Student: The target is an LTXXQ motif family protein from Dyadobacter: MRFFAIAIFAFFVGMHQAQAQNFKAELKKLDSEIKAAYKNKKLTELEYSKLQREQDVILAAIEKAQADDIVTPDEKNKIHSKIVRSKKRLAKYKTNREVY

The starting binder is an antibody Fv, numbered sequentially along each chain: VH: QVQLLQSGAELVRPGASVTLSCKASGYTLTSRQIHWVKQTPVRGLDWIGAFFLNVDSSASNQKVKGRAILTADKSSSTAYMELRSLTSEDSAVYYCTRGRGPIGLDVWGTGTTVTVSS VL: DVLMTQTPLSLPVSLGGQASISCRSSQSLVDEDGDSDLEWYLQKPGQSPKLLIYKASNRASGVPDRFSGSGSGTDFTLKISRVETEDLGVYYCFQKEHFPMTFGGGTKLEIK

Modelled complex:
């Protein structure tokens, strides 16, 4: 019974760590899209600066959740929402035709 | 701890150029943005511009556009600002500072005094 | 450019007293998340500026809780309770919502 409880706990910890790595990979992909959009002149300098700051916010949220060993459903939902919002901002900035 | 070590004081003539350096110490320069800020007794702090390290590009205040060239060398962890066509109004202390996420400008260099003699 | 107006320009206070510094912006500093992108910095004599407050009301790491920021949109206040000698210097507000980024003119905190 003691070994069974330890194995269940270790399994849940491993699942939460894998989710944190998935978020980091998703964030890295978004960062590459932001850099490409800027280099292709689809973003103003202000828009790029704001998206970079959001990248740091999301990374900090992921790292905070990872430090607790267990990523709660609430933490997952907040991190996911921040990434989705940042993707929407990138899409909006790429098409808003602000003057460069 | 990350420190930003700035170059020493500069005495220059009007019309000349100066290049200021800002070296990250302790670790490799990892900030996404390095900012430059001017300080005078009359105006206080003025934002000059930022260099975006991950795309090797910059933006600057329109007041200094064309005269301020912001660059960085990642291999030496050093950011640079070249200021051209100097006048006495460019006499100031110049800071470099790290821009990081929601926290703002959380690490500041020690400042470089530039004196433009008439 | 967004004009940042600080009052007062000079603020004499007694040790242990309270100080209140105002910053007003010519444009809203509310970002797309509904937060105000306003920061407060202290420059002590002979030192570089140091970050105190970000997003109007959040204390930076290591900043004592006697520092508090409030306000949103265009009107902001920094309050310092139980003023100590280490609090002396010039306080600047700073906005990052608009380019160019701009500072206020500064408020010098002095002991009476």
């Amino acid at each position: 019974m003691r070994f069974f409880a330890i194995a269940i706990f270790a399994f849940f910890v491993g699942m939460h760590q894998a989710q944190a790595q998935n978020f980091k990979a998703e964030l890295k992909k978004l960062d590459s899209e932001i850099k490409a959009a800027y280099k292709n002149k689809k973003l103003t300098e202000l828009e790029y600066s704001k998206l970079q700051r959001e990248q740091d916010v999301i990374l900090a949220a992921i790292e905070k959740a990872q430090a607790d060993d267990i990523v709660t459903p609430d933490e997952k939902n907040k991190i996911h929402s921040k990434i989705v919002r940042s993707k929407k901002r990138l899409a909006k900035y790429k098409t808003n035709r602000e003057v460069y | 701890q990350v420190q930003l070590l700035q170059s020493g004081a500069e005495l220059v003539r009007p019309g000349a150029s100066v290049t200021l350096s800002c070296k990250a110490s302790g670790y490799t320069l990892t900030s996404r943005q390095i900012h430059w800020v001017k300080q005078t007794p009359v105006r206080g702090l003025d934002w000059i511009g930022a260099f975006f390290l991950n795309v090797d590009s910059s933006a600057s205040n329109q007041k200094v556009k064309g005269r301020a060239i912001l660059t960085a060398d990642k291999s030496s962890s050093t950011a640079y600002m070249e200021l051209r066509s100097l006048t006495s109004e460019d006499s100031a202390v110049y800071y470099c500072t790290r821009g990081r996420g929601p926290i703002g400008l959380d690490v500041w260099g020690t400042g470089t005094t530039v004196t433009v003699s008439s | 450019d967004v004009l940042m107006t600080q009052t007062p320009l000079s603020l004499p206070v007694s040790l242990g007293g309270q100080a209140s510094i105002s910053c007003r912006s010519s444009q809203s500093l509310v970002d797309e998340d509904g937060d105000s992108d306003l920061e407060w910095y202290l420059q002590k004599p002979g030192q570089s500026p140091k970050l105190l407050i970000y997003k109007a009301s959040n204390r930076a790491s290591g900043v004592p809780d006697r520092f508090s920021g409030s306000g949103s949109g265009t009107d902001f206040t920094l309050k310092i309770s139980r003023v100590e000698t280490e609090d002396l210097g010039v306080y600047y507000c700073f906005q990052k919502e608009h380019f160019p980024m701009t500072f206020g003119g500064g408020t010098k905190l002095e002991i009476k």

How does it sit?

Tutor: Every structure and outcome here comes from computation, not from experiment. The binder lies against the target's helices. Heavy-chain F52 and V55 pack around target Y48, Q33 hydrogen-bonds to target S49, and R32 forms salt bridges with target D31 and D56. Acidic light-chain residues meet target K50, R53, R85 and R89. Each variant is compared with the template, meaning the best design so far.

Student: What would you expect from heavy-chain S58->Y?

Tutor: Stronger predicted binding, so this becomes the template. The serine only grazes target Y38 and E45, and the tyrosine only grazes E45, so the contacts don't explain the gain.

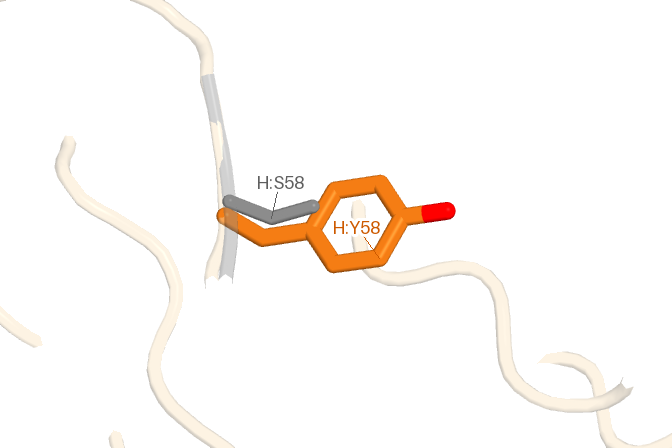
Heavy-chain S58->Y has no target residue near enough to draw; close-ups show old side chains in gray, new ones in orange and target residues in blue. These views use one predicted model apiece and draw its polar contacts as dashes; a bond that most other predictions lack is treated as absent in the text.

Student: Do heavy-chain A59->Y with light-chain E32->D and M101->S reduce the hold on the target?

Tutor: Yes, the predicted hold drops sharply, leaving no reliable pose. In the template, A59 lies against target E45, M101 skims R53, and E32 reaches R89, K92 and Y93. Tyrosine may crowd E45, or the shorter aspartate may fall short of its partners, but their effects can't be separated.

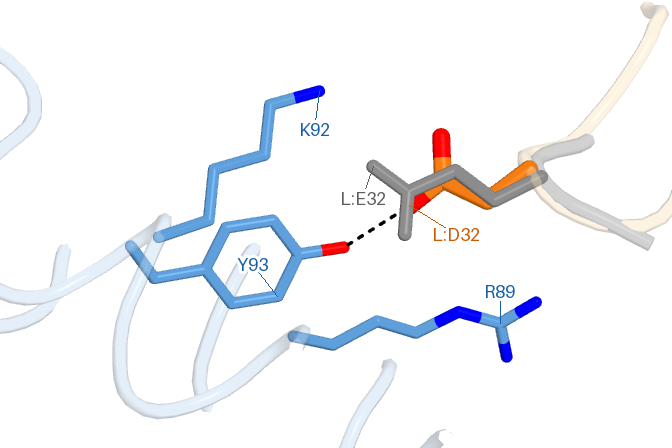
Light-chain E32->D beside target R89, K92 and Y93.

Student: Heavy-chain F52->I and S57->V with light-chain K96->R would impair recognition. True?

Tutor: True, predicted recognition is severely impaired, with no dependable placement. F52 covers target E45, Y48 and S49, S57 hydrogen-bonds to Y38, and K96 rests against R53. Isoleucine lacks the flat ring and valine the hydroxyl, though this variant alone can't assign blame.

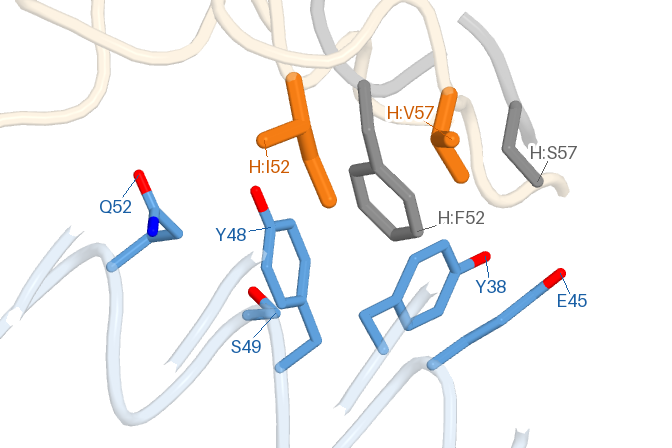
Heavy-chain F52->I and S57->V with target Y38, E45, Y48, S49 and Q52.

Student: Is the light-chain E97->F variant a stronger binder than the template?

Tutor: No, it is predicted to be far weaker, and its position is uncertain. E97 holds target K50 through a salt bridge and a backbone hydrogen bond. Phenylalanine cannot pair with that charge, which probably matters.

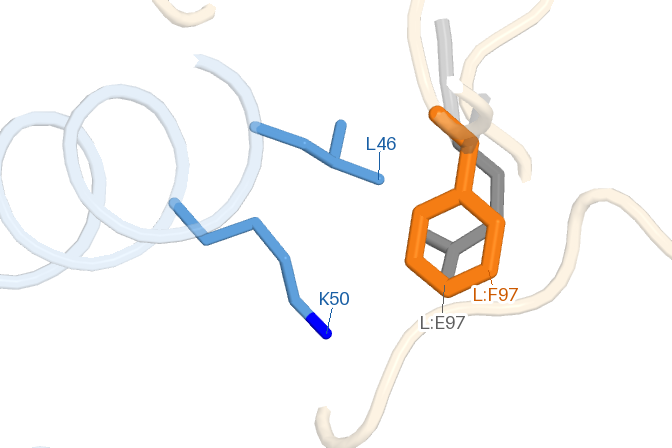
Light-chain E97->F near target L46 and K50.

Student: What should I expect from light-chain F99->K?

Tutor: Much weaker predicted binding, without a credible pose. The ring of F99 lies against target E45 and L46. Lysine could in principle pair with E45, but it seems a poor replacement for a broad nonpolar surface beside leucine.

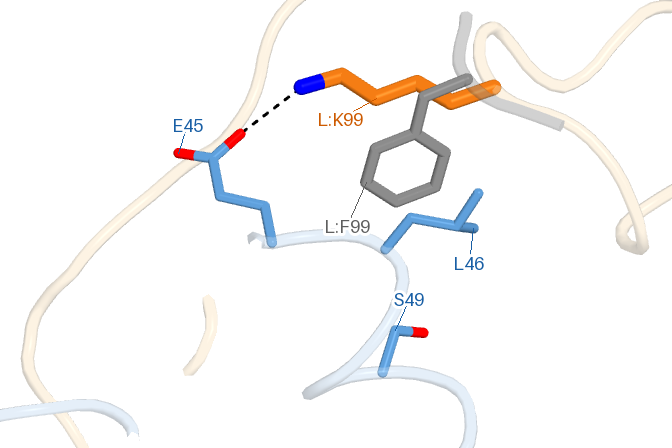
Light-chain F99->K with target E45, L46 and S49.

Student: Does light-chain K96->W loosen the hold?

Tutor: Yes, greatly, in a prediction that settles on no trustworthy arrangement. K96 lies along target R53 despite their like charges, and its backbone hydrogen-bonds to it. Tryptophan removes the repulsion, but may be too bulky and rigid for the space.

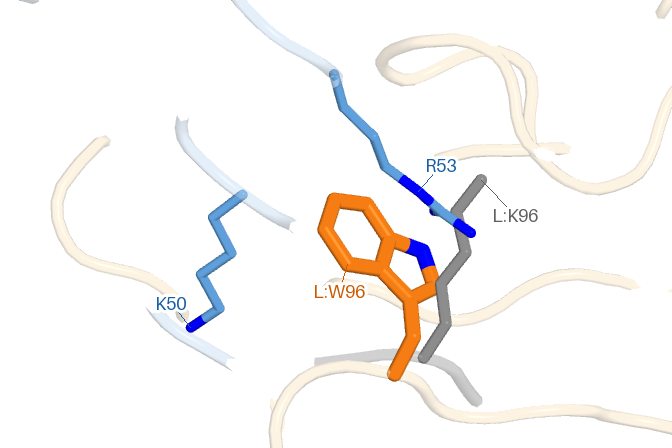
Light-chain K96->W near target K50 and R53.

Student: Heavy-chain G101->Y would impair recognition. Is that so?

Tutor: Yes, predicted recognition suffers badly, and the binder can't be placed with confidence. The backbone of G101, in CDR-H3, hydrogen-bonds to target D56. Such a close approach may leave no room for a ring, or the loop may need glycine's flexibility.

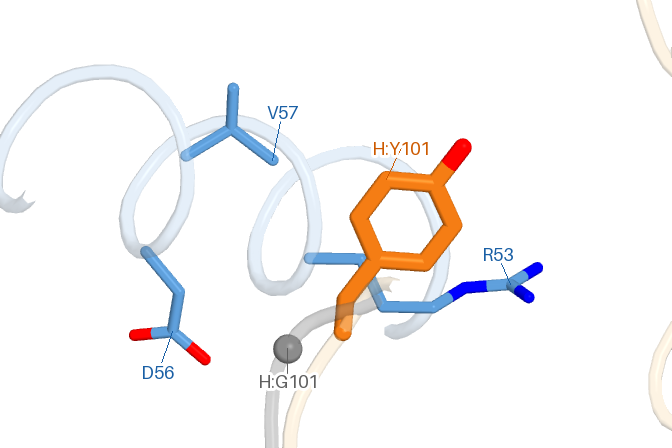
Heavy-chain G101->Y with target R53, D56 and V57.

Student: Is light-chain K96->R by itself stronger than the template?

Tutor: No, it is predicted to be about equivalent, and the template keeps lysine. Arginine preserves the packing and backbone hydrogen bond with target R53, so a long, flexible, positive side chain seems to fit. This also points to the heavy-chain pair, F52->I and S57->V, as the likelier trouble in the earlier combination.

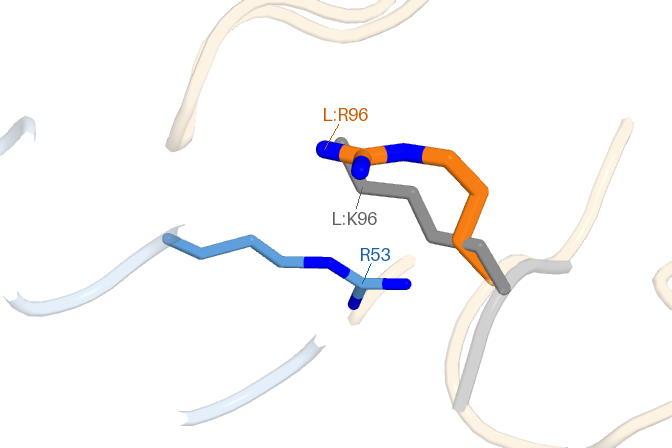
Light-chain K96->R beside target R53.

Student: What would you expect with heavy-chain N54->D?

Tutor: Stronger predicted binding, and it joins the template. Like asparagine, aspartate sits against target K35, but it adds a hydrogen bond to Q52. That bond and a negative charge near the lysine plausibly outweigh repulsion from nearby target D31.

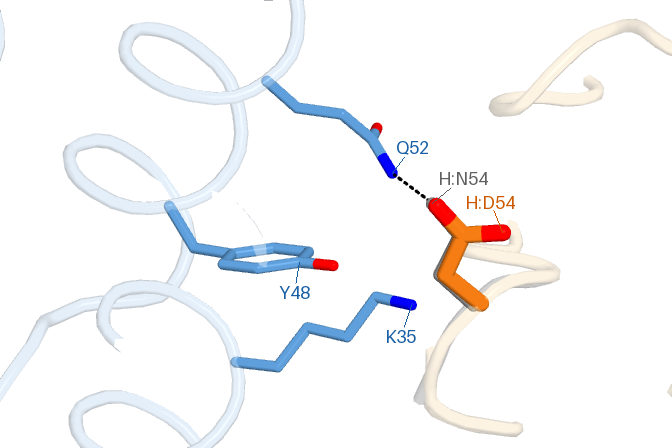
Heavy-chain N54->D with target K35, Y48 and Q52.

Student: Do heavy-chain T30->R and G104->A with light-chain M101->A reduce the hold?

Tutor: No, the predicted hold becomes firmer, and all three are carried forward. T30 has no steady contact, whereas arginine reaches target E63 to form a salt bridge. Position 104 stays clear of the target, and A101 gives up methionine's faint contact with S49 and R53.

Elsewhere, heavy-chain D54 gains a salt bridge with target K35, Q33 packs against S49, and R32 comes close to the like-charged K35. Heavy-chain P102 eases off target V57, while target R53 loses its salt bridge to light-chain D37 and its hydrogen bond to the K96 backbone. The new salt bridges may explain the gain, but no single substitution can claim it.

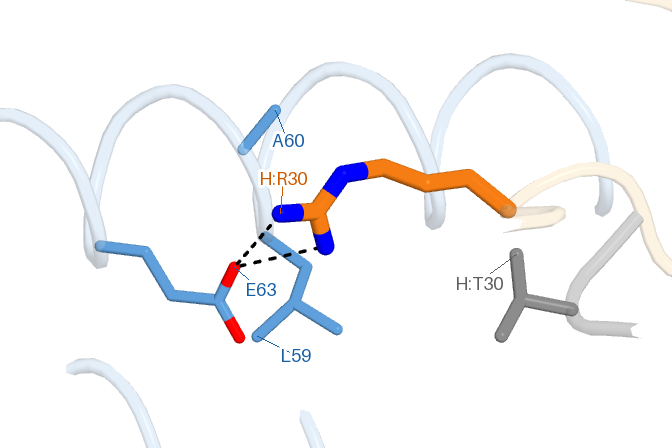
Heavy-chain T30->R near target L59, A60 and E63, with the old binder overlaid on the new pose.

Student: Light-chain H98->Y would impair recognition. True?

Tutor: True, predicted recognition declines. Either ring only brushes target L46. Heavy-chain P102 regains its packing with target V57, and light-chain K96 its backbone bond to R53, so the contacts offer no clear reason for the decline.

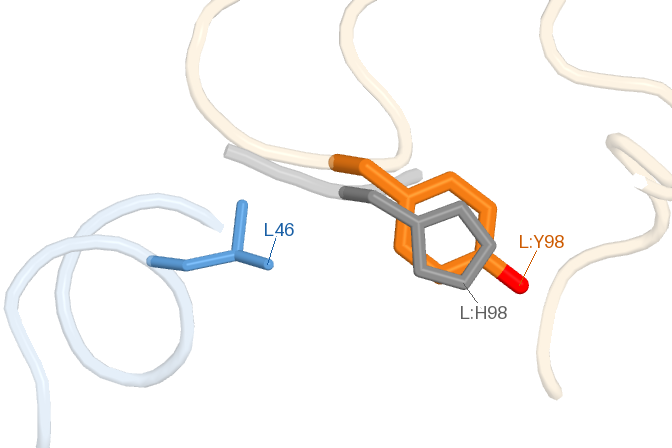
Light-chain H98->Y beside target L46.

Student: On the current template, does light-chain E97->F make a stronger binder?

Tutor: No, predicted binding is again far weaker, with no reliable pose. E97 still pairs with target K50 in this template, and the gains elsewhere apparently cannot make up for removing it.

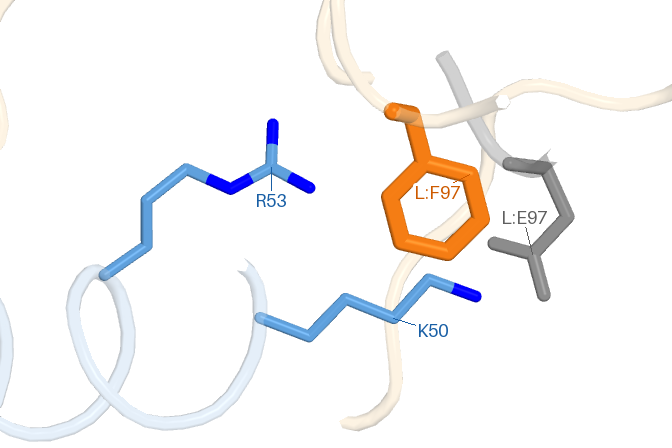
Light-chain E97->F near target K50 and R53.

Student: What do you expect from heavy-chain S57->G?

Tutor: Roughly unchanged predicted binding, and serine stays. Glycine gives up the hydrogen bond and packing with target Y38 and barely reaches it, so those contacts look dispensable. That raises suspicion of F52->I in the earlier combination, although valine at 57 could be harmful in a way glycine isn't.

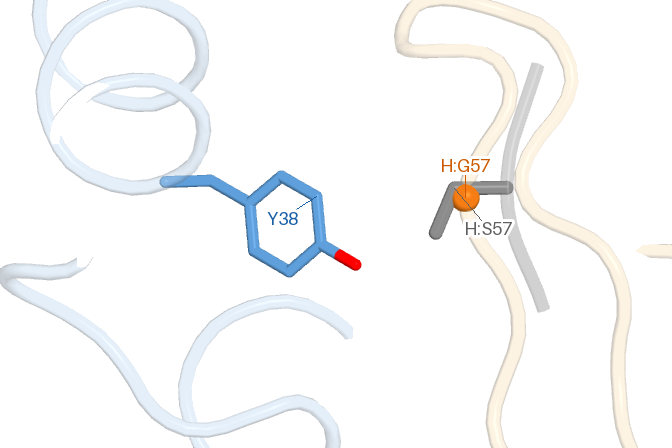
Heavy-chain S57->G beside target Y38.

Student: Does heavy-chain P102->N weaken the hold?

Tutor: Yes, the predicted hold is reduced. Proline only skims target R53 and V57, while asparagine packs against V57, and light-chain D37 recovers its salt bridge with R53. However, heavy-chain Q33 loses its packing with target S49, and R32 moves away from K35. Proline's rigidity may help position the loop, which could matter more than added contact.

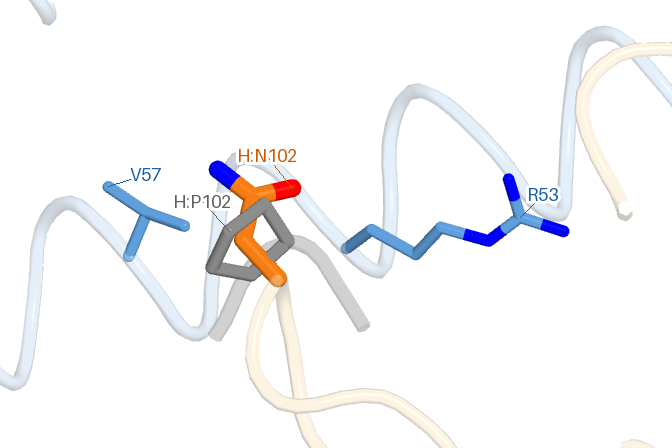
Heavy-chain P102->N with target R53 and V57.

Student: Heavy-chain Y58->F with light-chain E97->I and F99->L would impair recognition. True?

Tutor: True, the predicted loss is large, and no convincing pose emerges. Y58 only grazes target E45, but E97 pairs with K50, and F99 covers E45, L46 and S49. Losing the glutamate would fit the E97->F results, though the smaller leucine or the missing hydroxyl could contribute.

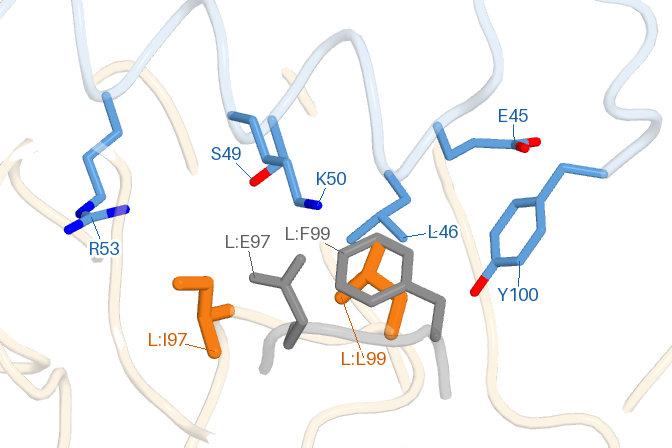
Light-chain F99->L and E97->I with target E45, L46, S49, K50, R53 and Y100.

Student: Is a variant with heavy-chain R32->N, P102->S and A104->L stronger than the template?

Tutor: No, it is predicted to be much weaker, with its placement in doubt. R32 bridges target D31 and D56 and hydrogen-bonds to Q52, and asparagine has neither its charge nor its reach. Yet serine also removes proline's rigidity, and leucine adds bulk at a position without steady target contact, so the cause remains open.

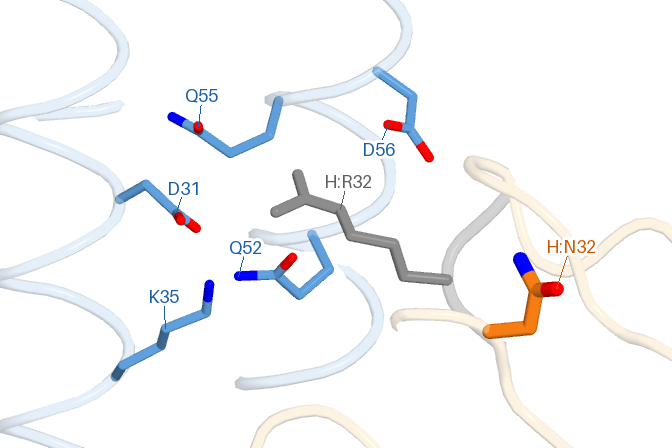
Heavy-chain R32->N with target D31, K35, Q52, Q55 and D56.

Student: Which design is best overall?

Tutor: The one carrying heavy-chain T30->R, N54->D, S58->Y and G104->A with light-chain M101->A. Its predicted binding is far better than the start's, and its interface is modelled with confidence: VH: QVQLLQSGAELVRPGASVTLSCKASGYTLRSRQIHWVKQTPVRGLDWIGAFFLDVDSYASNQKVKGRAILTADKSSSTAYMELRSLTSEDSAVYYCTRGRGPIALDVWGTGTTVTVSS VL: DVLMTQTPLSLPVSLGGQASISCRSSQSLVDEDGDSDLEWYLQKPGQSPKLLIYKASNRASGVPDRFSGSGSGTDFTLKISRVETEDLGVYYCFQKEHFPATFGGGTKLEIK

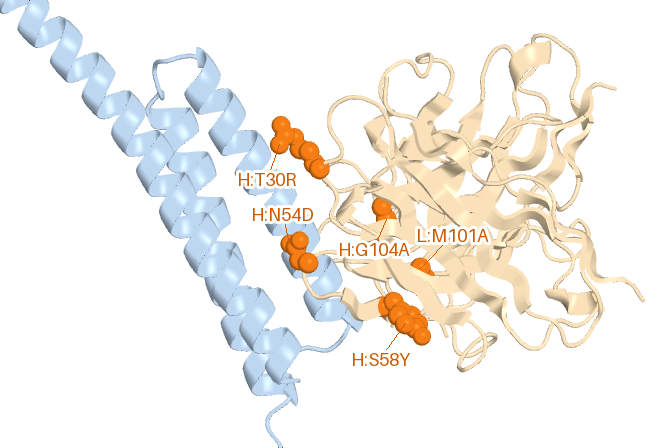
The whole final complex, with the target pale blue, the binder pale orange and side chains that differ from the start as orange spheres.

Student: What does this target want from a binder?

Tutor: The predictions favor matched charges around a snugly packed center. Heavy-chain arginines at 30 and 32 meet target E63, D31 and D56, and an aspartate at 54 meets K35. On the light chain, an acid at 97 pairs with target K50, and D33 with R85 and R89. Heavy-chain F52 and V55 and light-chain F99 supply nonpolar packing across target Y38, E45, L46 and Y48, while heavy-chain Q33 hydrogen-bonds to S49. Of these, substitutions made alone support D54, E97 and F99; the rest lean on contacts or combined changes.

The predictions also favor tyrosine at heavy-chain 58 and keeping heavy-chain P102 and light-chain H98, though all three make little contact. They tolerate glycine at heavy-chain 57 and arginine at light-chain 96. They argue against bulky rings at heavy-chain 101 or light-chain 96, a nonpolar residue at light-chain 97, and lysine in place of light-chain F99.